# Nanobody substitutions against a GIY-YIG domain-containing protein

This site on a GIY-YIG domain-containing protein mixes greasy and charged chemistry. Tyrosine-rich strands and helical leucines and isoleucines lie beside glutamates and an arginine, so a binder must cover nonpolar surface while accommodating the charges. All structures and binding outcomes here come from computation, not from experiment.

Target sequence: MRYSYVYILTNEINTVLYIGVTDNLIKRIYQHKMKVVSGFTSKYNVNKLVYYEIYEDIIEAIKREKQLKNWHREWKINLIKRNNPDFNDLHDSLL

Starting nanobody: DVQLQASGGGSVQAGGSLRLSCVASQNYFSGLLFGWYRQVPGSQRERVALIGRVTIKYAGSVEGRFTISRDNAKNSIYLQMNNLKPEDSAVYYCRAGLLRDYWGQGTQVTVSS

The two are predicted to dock like this:
Amino acid sequence: MRYSYVYILTNEINTVLYIGVTDNLIKRIYQHKMKVVSGFTSKYNVNKLVYYEIYEDIIEAIKREKQLKNWHREWKINLIKRNNPDFNDLHDSLL
Amino acid sequence: DVQLQASGGGSVQAGGSLRLSCVASQNYFSGLLFGWYRQVPGSQRERVALIGRVTIKYAGSVEGRFTISRDNAKNSIYLQMNNLKPEDSAVYYCRAGLLRDYWGQGTQVTVSS
């Protein structure tokens, strides 16, 4: 089954948040970490995966991504802390 | 890998209730997509219920009678089955979706009339 993923990246000191959506979470996170994706995340070293959600329907994933992008920073921080209070990089847990 | 341990099956009379449990070994449990499936001998597994972080879906044949839920603190997924019918008799499996699908062992549910 092919899934869609909504994910949140942060920098090393957890001060900057980036929201994305992808159908290949491992490849996308690797691209962010190796800075092969130009733009905001490569410029500010935003490549630590701290949160994700999984969807069967890409349309639902896109709606959620848009919703999260409109949230206050505090709400996103609270969402992350609910299950990842230490802001651990979740990338290794996917392997 | 995600390891899944399902339990809670048994025998009940029609109209009765059972609660199935599934414990997952994944540290980031809340991010996974979970489902309950059931299978009778000679048939394909059918999805009974699905729970994501935000999404909950049910098969039409169980809607209103079955409730899927999760307890992230216990890394557990539940299926509350009320008003059970003989056609609900099956082996029930829990499934976790991450990058691929992971399956628990089945637990037998038998509903007698």

Numbering is sequential along each chain, with no antibody scheme. Each mutant is made from the working design, the best so far, and compared with it.

## 1. Thr55 to Tyr

Binder Thr55, in CDR2, only grazes target Tyr55 and Glu60. With Tyr here, predicted binding is worse than for the working design. The mutant has no reliable placement, and the old contacts are too light to explain why.

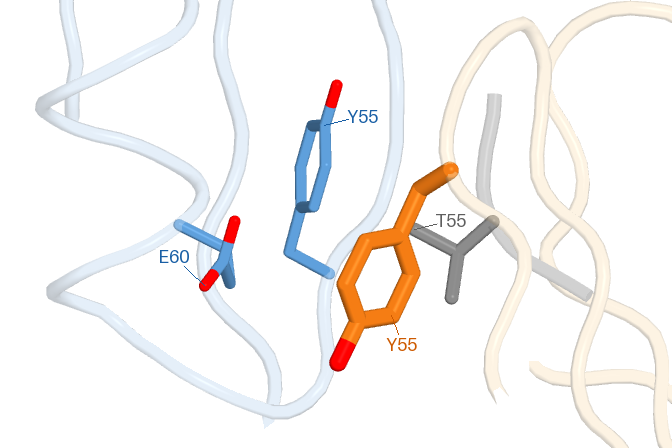
Thr55 to Tyr near target Tyr55 and Glu60, with the old side chain gray, the new one orange and target residues blue. Here and below, any dashes link polar atoms that lie close in one sampled model; the discussion ignores those that don't recur across predictions.

## 2. Leu33 to Tyr

Binder Leu33, in CDR1, rests against target Tyr3, Ile54 and Glu56. The Tyr mutant is dropped, as it is predicted to bind far worse. No dependable pose emerges, which suggests that the space among these residues suits leucine's particular shape.

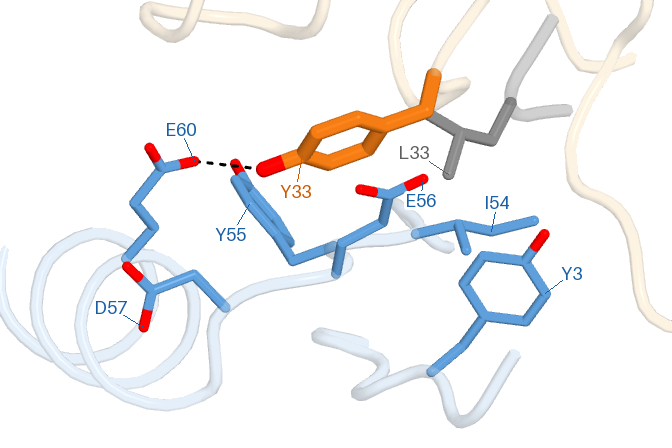
Leu33 to Tyr, with target Tyr3, Ile54 and Glu56.

## 3. Arg53 to Asn and Leu99 to Tyr

Binder Arg53, in CDR2, lies against target Tyr51 and Glu53 and hydrogen-bonds to Tyr51 and the Tyr52 backbone. Binder Leu99, in CDR3, touches target Ile26 and Leu94. Modelled binding is about the same, and the pair is not kept. Asn53 hydrogen-bonds to target Tyr51 and Glu53, while Tyr99 covers the same patch as leucine. Each may be an adequate stand-in, or their effects may cancel.

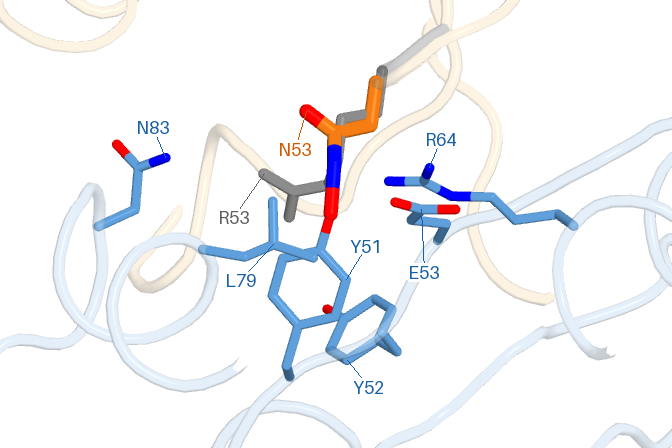
Arg53 to Asn, with target Tyr51, Tyr52 and Glu53.

## 4. Gly97 to Ala

Binder Gly97, in CDR3, makes only faint contact with target Tyr3 and Ile54. With Ala, binding is expected to increase, and this mutant becomes the working design. The new methyl sits against target Tyr3, probably filling a small gap.

Elsewhere, binder Gly31 gains a backbone-to-backbone hydrogen bond with target Ile54, and binder Val54 meets target Arg64. Binder Arg53 leaves target Tyr51 and now lies near the like charge of Arg64.

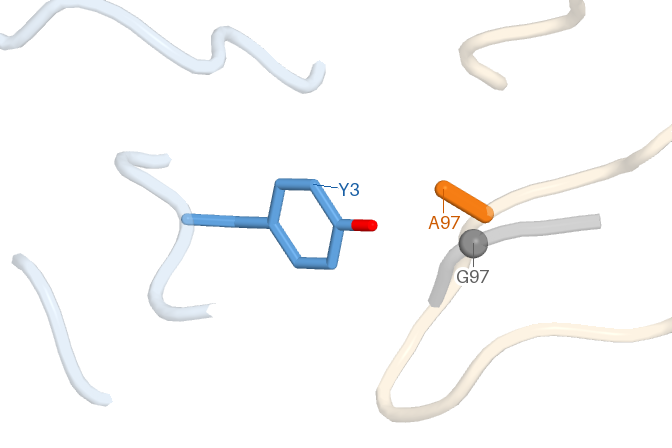
Gly97 to Ala, with target Tyr3.

## 5. Leu98 to Ile

Binder Leu98, in CDR3, touches target Tyr52 and Leu94, and its backbone hydrogen-bonds to target Tyr5. The Ile mutant is predicted to engage about as strongly as the working design and is not adopted. The backbone bond survives without the side-chain packing, so that packing may matter little. Binder Val54 also shifts from target Arg64 to Tyr55.

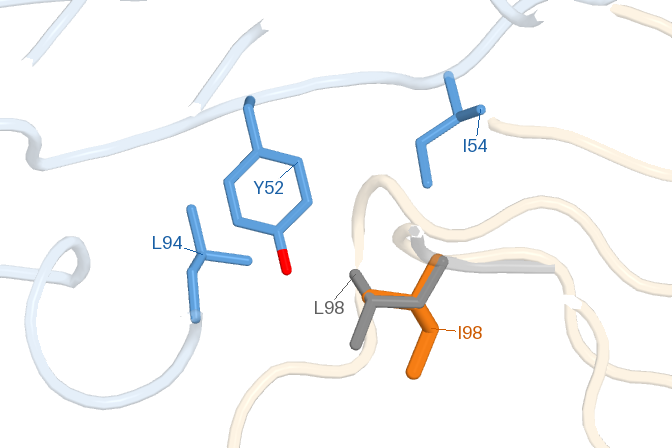
Leu98 to Ile, with target Tyr52, Ile54 and Leu94.

## 6. Tyr28 to Leu

Binder Tyr28, in CDR1, nestles against target Tyr51, Tyr52, Asn83 and Leu90 and hydrogen-bonds to the Tyr52 backbone. The prediction for Leu is far worse, with no trustworthy pose. Leucine is hydrophobic, but lacks the flat ring and hydroxyl that this site seems to use.

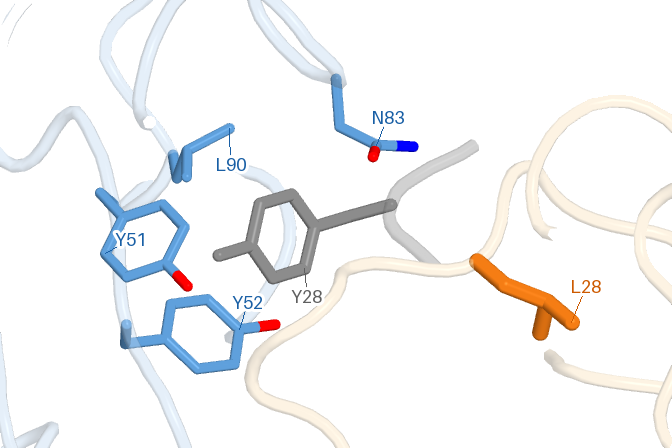
Tyr28 to Leu, laid onto the earlier design's pose, with target Tyr51, Tyr52, Asn83 and Leu90.

## 7. Phe29 to Trp and Val54 to Tyr

Binder Phe29, in CDR1, brushes target Asn83, and binder Val54, in CDR2, leans on target Arg64. This mutant is set aside, with much weaker predicted binding. Its placement is uncertain. Both substitutions add bulk, and either could be responsible.

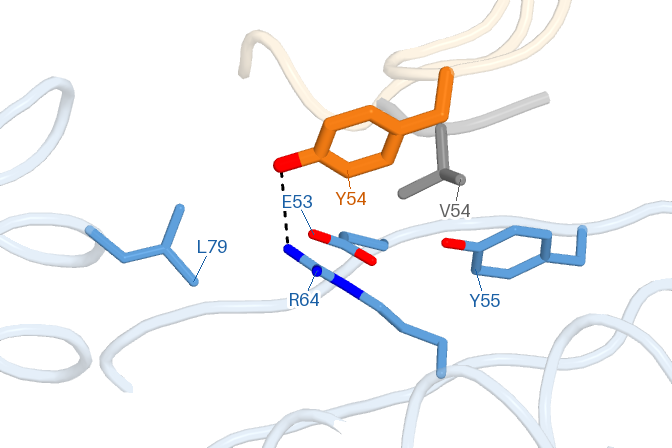
Val54 to Tyr, with target Glu53, Tyr55 and Arg64.

## 8. Leu33 to Ile and Ala97 to Met

Binder Leu33 and Ala97 both touch target Tyr3, and Leu33 also reaches Ile54 and Glu56. Modelled binding is severely impaired, and no reliable pose is found. Earlier branching at position 33 or a longer chain at 97 could spoil the fit around target Tyr3, but the effects cannot be separated.

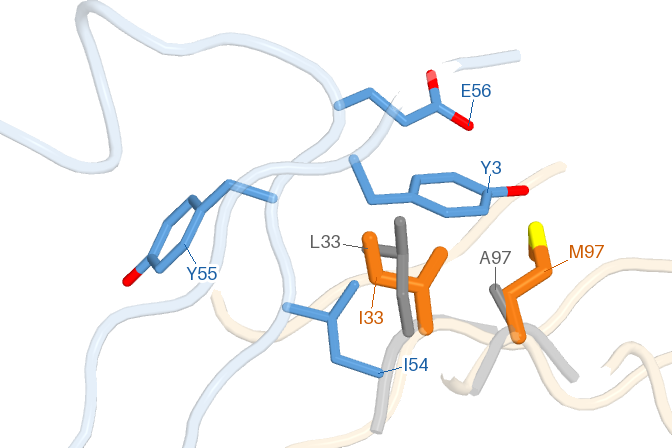
Leu33 to Ile and Ala97 to Met, with target Tyr3, Ile54 and Glu56.

## 9. Gly31 to Asn and Val54 to Tyr

Binder Gly31, in CDR1, pairs backbone to backbone with target Ile54, while binder Val54 contacts target Arg64. With both substitutions, binding is expected to fall sharply.

Asn31 bonds to the target Tyr52 backbone instead, and binder Tyr28 loses its own bond there. Binder Tyr54 lies against target Glu53 and Arg64, hydrogen-bonding to the latter, while binder Thr55 loses a bond to target Glu60. The new contacts apparently cannot replace the old arrangement. Tyr54 is also in mutant 7, making it a suspect, though it is never tested alone.

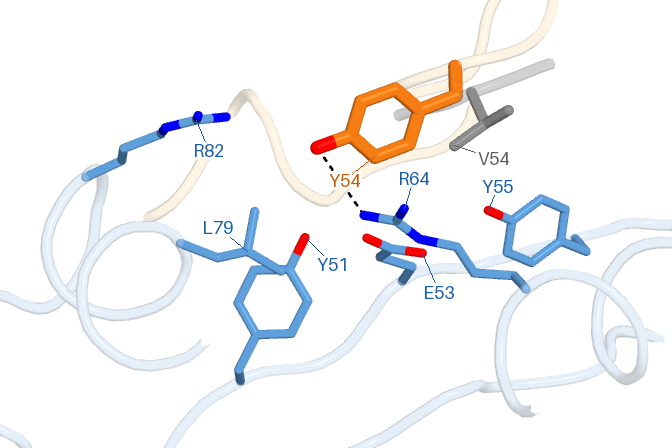
Val54 to Tyr, with target Glu53, Tyr55 and Arg64.

## 10. Arg53 to Pro and Asp101 to Phe

Binder Arg53 touches target Glu53 and sits near the positive Arg64 and Arg82. Binder Asp101, in CDR3, hydrogen-bonds to target Tyr3. The mutant is predicted to engage less strongly than the working design.

Pro53 still touches target Glu53, Phe101 lies against target Tyr3, and binder Lys57 gains a salt bridge to target Glu56. The lost hydrogen bond or proline's backbone constraint may outweigh any relief from repulsion.

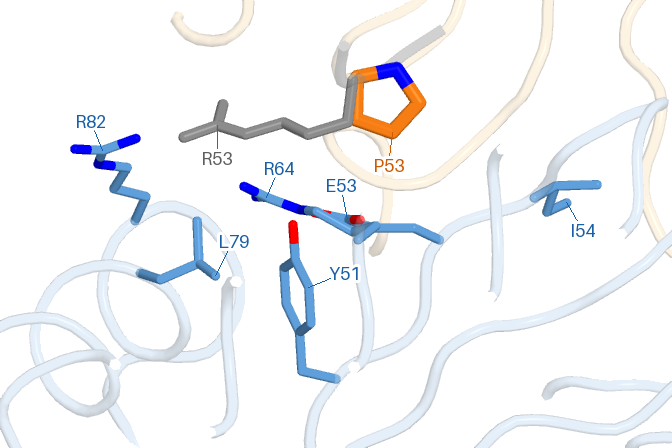
Arg53 to Pro, with target Glu53, Arg64 and Arg82.

## 11. Leu33 to Tyr

This substitution now comes with Ala97 in place, and binder Leu33 still contacts target Tyr3, Ile54 and Glu56. The prediction is again far worse, without a dependable pose. The ring seems to fit poorly with either Gly or Ala at binder position 97.

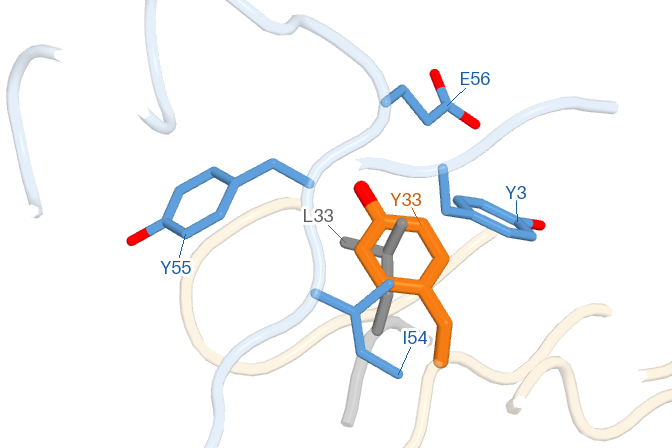
Leu33 to Tyr, with target Tyr3, Ile54, Tyr55 and Glu56.

## 12. Leu33 to Met and Lys57 to Pro

Binder Leu33 sits among target Tyr3, Ile54 and Glu56, and binder Lys57, in CDR2, forms a salt bridge with target Glu60. The pair is discarded, with far poorer predicted binding and no settled pose. Methionine changes the side chain's shape, while proline removes a charge and restricts the backbone. Either may be the cause.

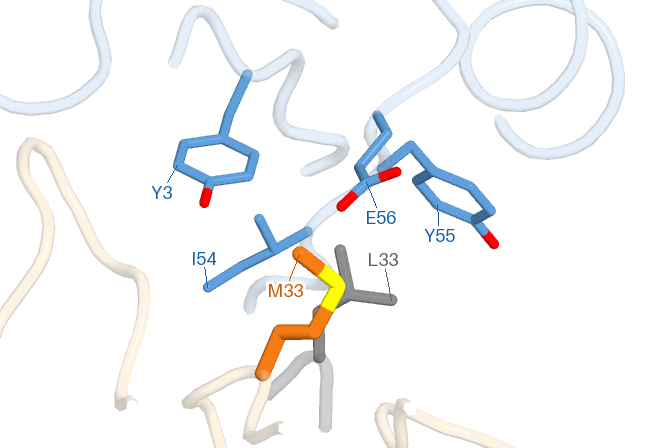
Leu33 to Met, with target Tyr3, Ile54 and Glu56.

## 13. Leu50 to Ile and Asp101 to Arg

Binder Leu50, in CDR2, touches target Glu56, and binder Asp101 bonds to target Tyr3. Modelled binding is impaired. Ile50 keeps its contact, but Arg101 finds no stable partner, making it the likelier cause.

Elsewhere, binder Arg53 gains a salt bridge with target Glu53, and binder Lys57 switches from target Glu60 to Glu56. These changes apparently do not compensate.

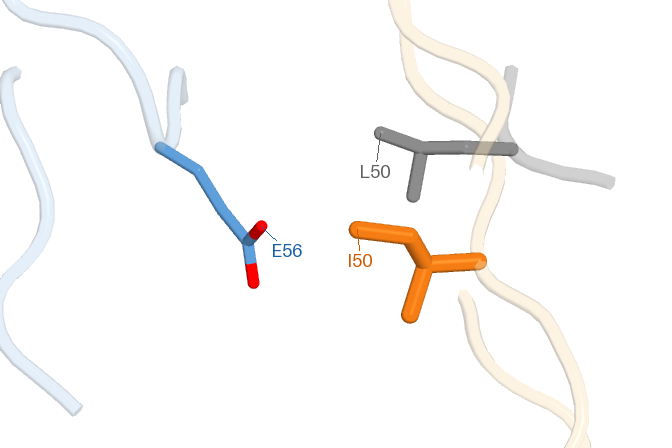
Leu50 to Ile, with target Glu56.

## 14. Arg53 to Ala

Binder Arg53 rests on target Glu53, close to target Arg64 and Arg82. With Ala, binding is expected to rise, and this becomes the working design. Ala53 keeps the Glu53 contact and probably relieves charge repulsion. Asn and Pro also remove the charge without a predicted gain, but each comes with a second substitution that may mask a benefit.

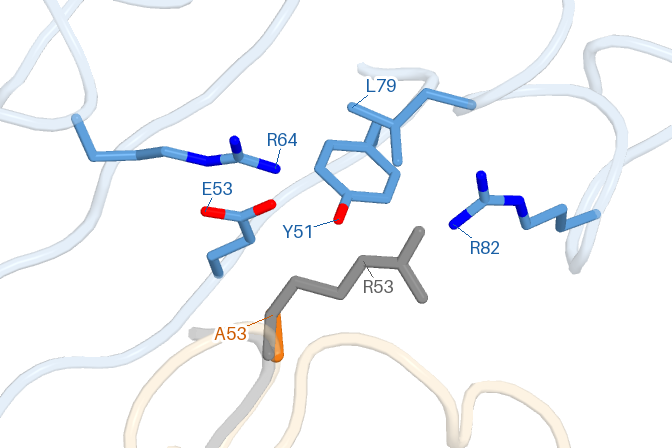
Arg53 to Ala, with target Glu53, Arg64 and Arg82.

## 15. Ser30 to Gly and Leu98 to Ile

Binder Ser30, in CDR1, touches target Asn83 and hydrogen-bonds to it through backbone and side chain. Binder Leu98 contacts target Tyr52 and Leu94, with a backbone bond to Tyr5. The mutant is predicted to engage more strongly, and both substitutions enter the working design.

Gly30 only skims target Asn83, and Ile98 retains just the backbone bond, so the contacts do not explain the gain. Ile98 alone is neutral in mutant 5, which hints at Gly30 or the combination, but the background differs.

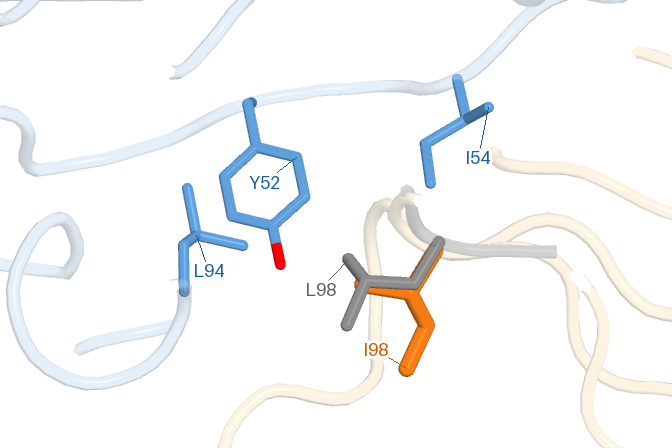
Leu98 to Ile, with target Tyr52, Ile54 and Leu94.

## 16. Asp101 to Trp

Binder Asp101 hydrogen-bonds to target Tyr3. The prediction for Trp is far worse than for the working design. Trp101 makes no lasting target contact, and binder Arg95 also loses its bond to Tyr3. Aspartate probably helps organize this polar cluster, consistent with the poorer Phe and Arg mutants.

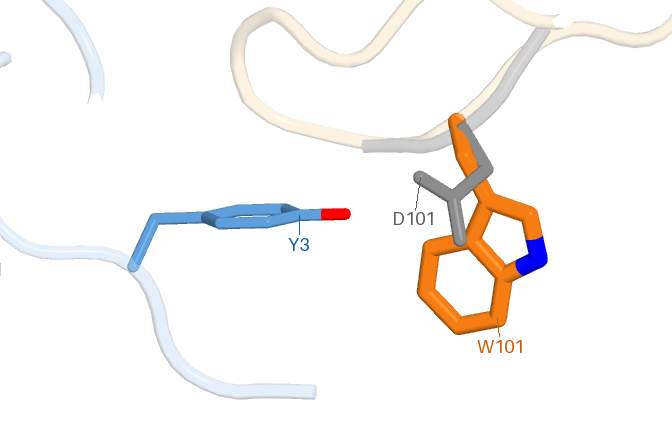
Asp101 to Trp, with target Tyr3.

## 17. Leu99 to Ile

Binder Leu99 lies against target Tyr5, Ile26 and Leu94. The Ile mutant brings no predicted gain or loss, so Leu stays. Ile99 touches the same residues. Together with Tyr in mutant 3, this suggests that the patch accepts varied hydrophobic shapes.

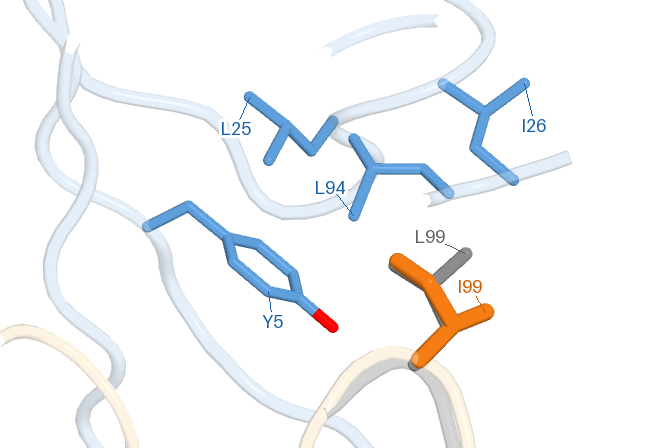
Leu99 to Ile, with target Tyr5, Ile26 and Leu94.

## 18. Tyr28 to Asp

Binder Tyr28 still contacts target Tyr51, Tyr52, Asn83 and Leu90 and bonds to the Tyr52 backbone. Modelled binding with Asp is greatly impaired. Asp28 holds no steady contact, probably because a short, charged side chain cannot cover this largely nonpolar surface.

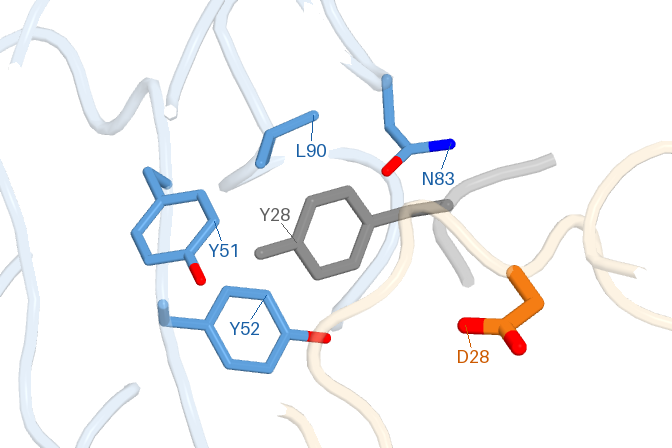
Tyr28 to Asp, with target Tyr51, Tyr52, Asn83 and Leu90.

## 19. Tyr28 to Val and Arg95 to Ser

Binder Tyr28 occupies its site beside target Tyr52. Binder Arg95, in CDR3, hydrogen-bonds to target Tyr3 and forms a salt bridge with Glu56. With both replaced, binding is expected to drop steeply.

Neither new residue keeps a stable target contact, although binder Phe29 settles against target Asn83. Losing Tyr28 could be enough, given the other mutants there, so the contribution of Arg95 is unresolved.

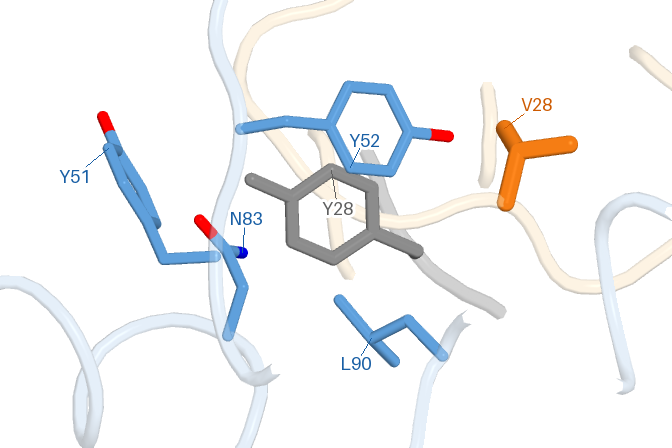
Tyr28 to Val, with target Tyr51, Tyr52, Asn83 and Leu90.

## The final design

The best design is mutant 15, carrying Ser30 to Gly, Arg53 to Ala, Gly97 to Ala and Leu98 to Ile. It is predicted to bind far better than the starting nanobody, with a confidently modelled interface.

Final sequence: DVQLQASGGGSVQAGGSLRLSCVASQNYFGGLLFGWYRQVPGSQRERVALIGAVTIKYAGSVEGRFTISRDNAKNSIYLQMNNLKPEDSAVYYCRAAILRDYWGQGTQVTVSS

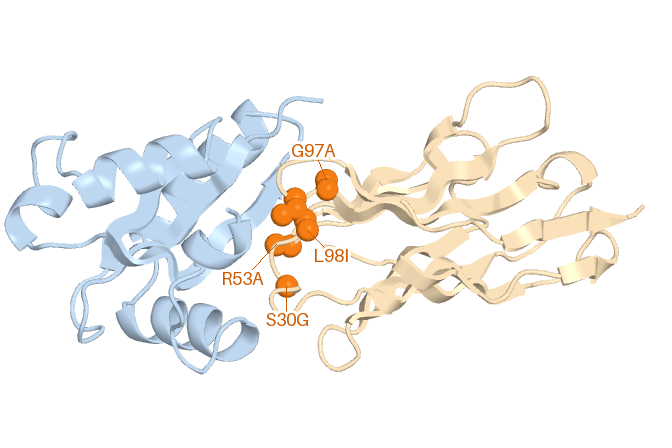
The final complex, with the target pale blue, the binder pale orange and side chains that differ from the start as orange spheres.

## What this target wants

The predictions favor tyrosine at binder position 28, against target Tyr51, Tyr52, Asn83 and Leu90, and leucine at 33, against target Tyr3, Ile54 and Glu56. Around target Tyr3 they favor a small alanine at binder position 97 and a hydrogen-bonding aspartate at 101. Near target Arg64 and Arg82, they prefer alanine to arginine at binder position 53. Binder position 99 appears to accept several hydrophobic side chains, and 98 takes Leu or Ile, with Gly30 favored alongside Ile98.

The best model also keeps the backbone pairing of binder Gly31 with target Ile54, and salt bridges from binder Arg47 and Arg95 to target Glu56 and from binder Lys57 to target Glu60. None of these is tested alone.

The predictions argue against replacing binder Tyr28, Leu33 or Asp101, and against tyrosine at binder position 55 and possibly 54. Overall, they favor small side-chain adjustments around the existing anchors over added bulk.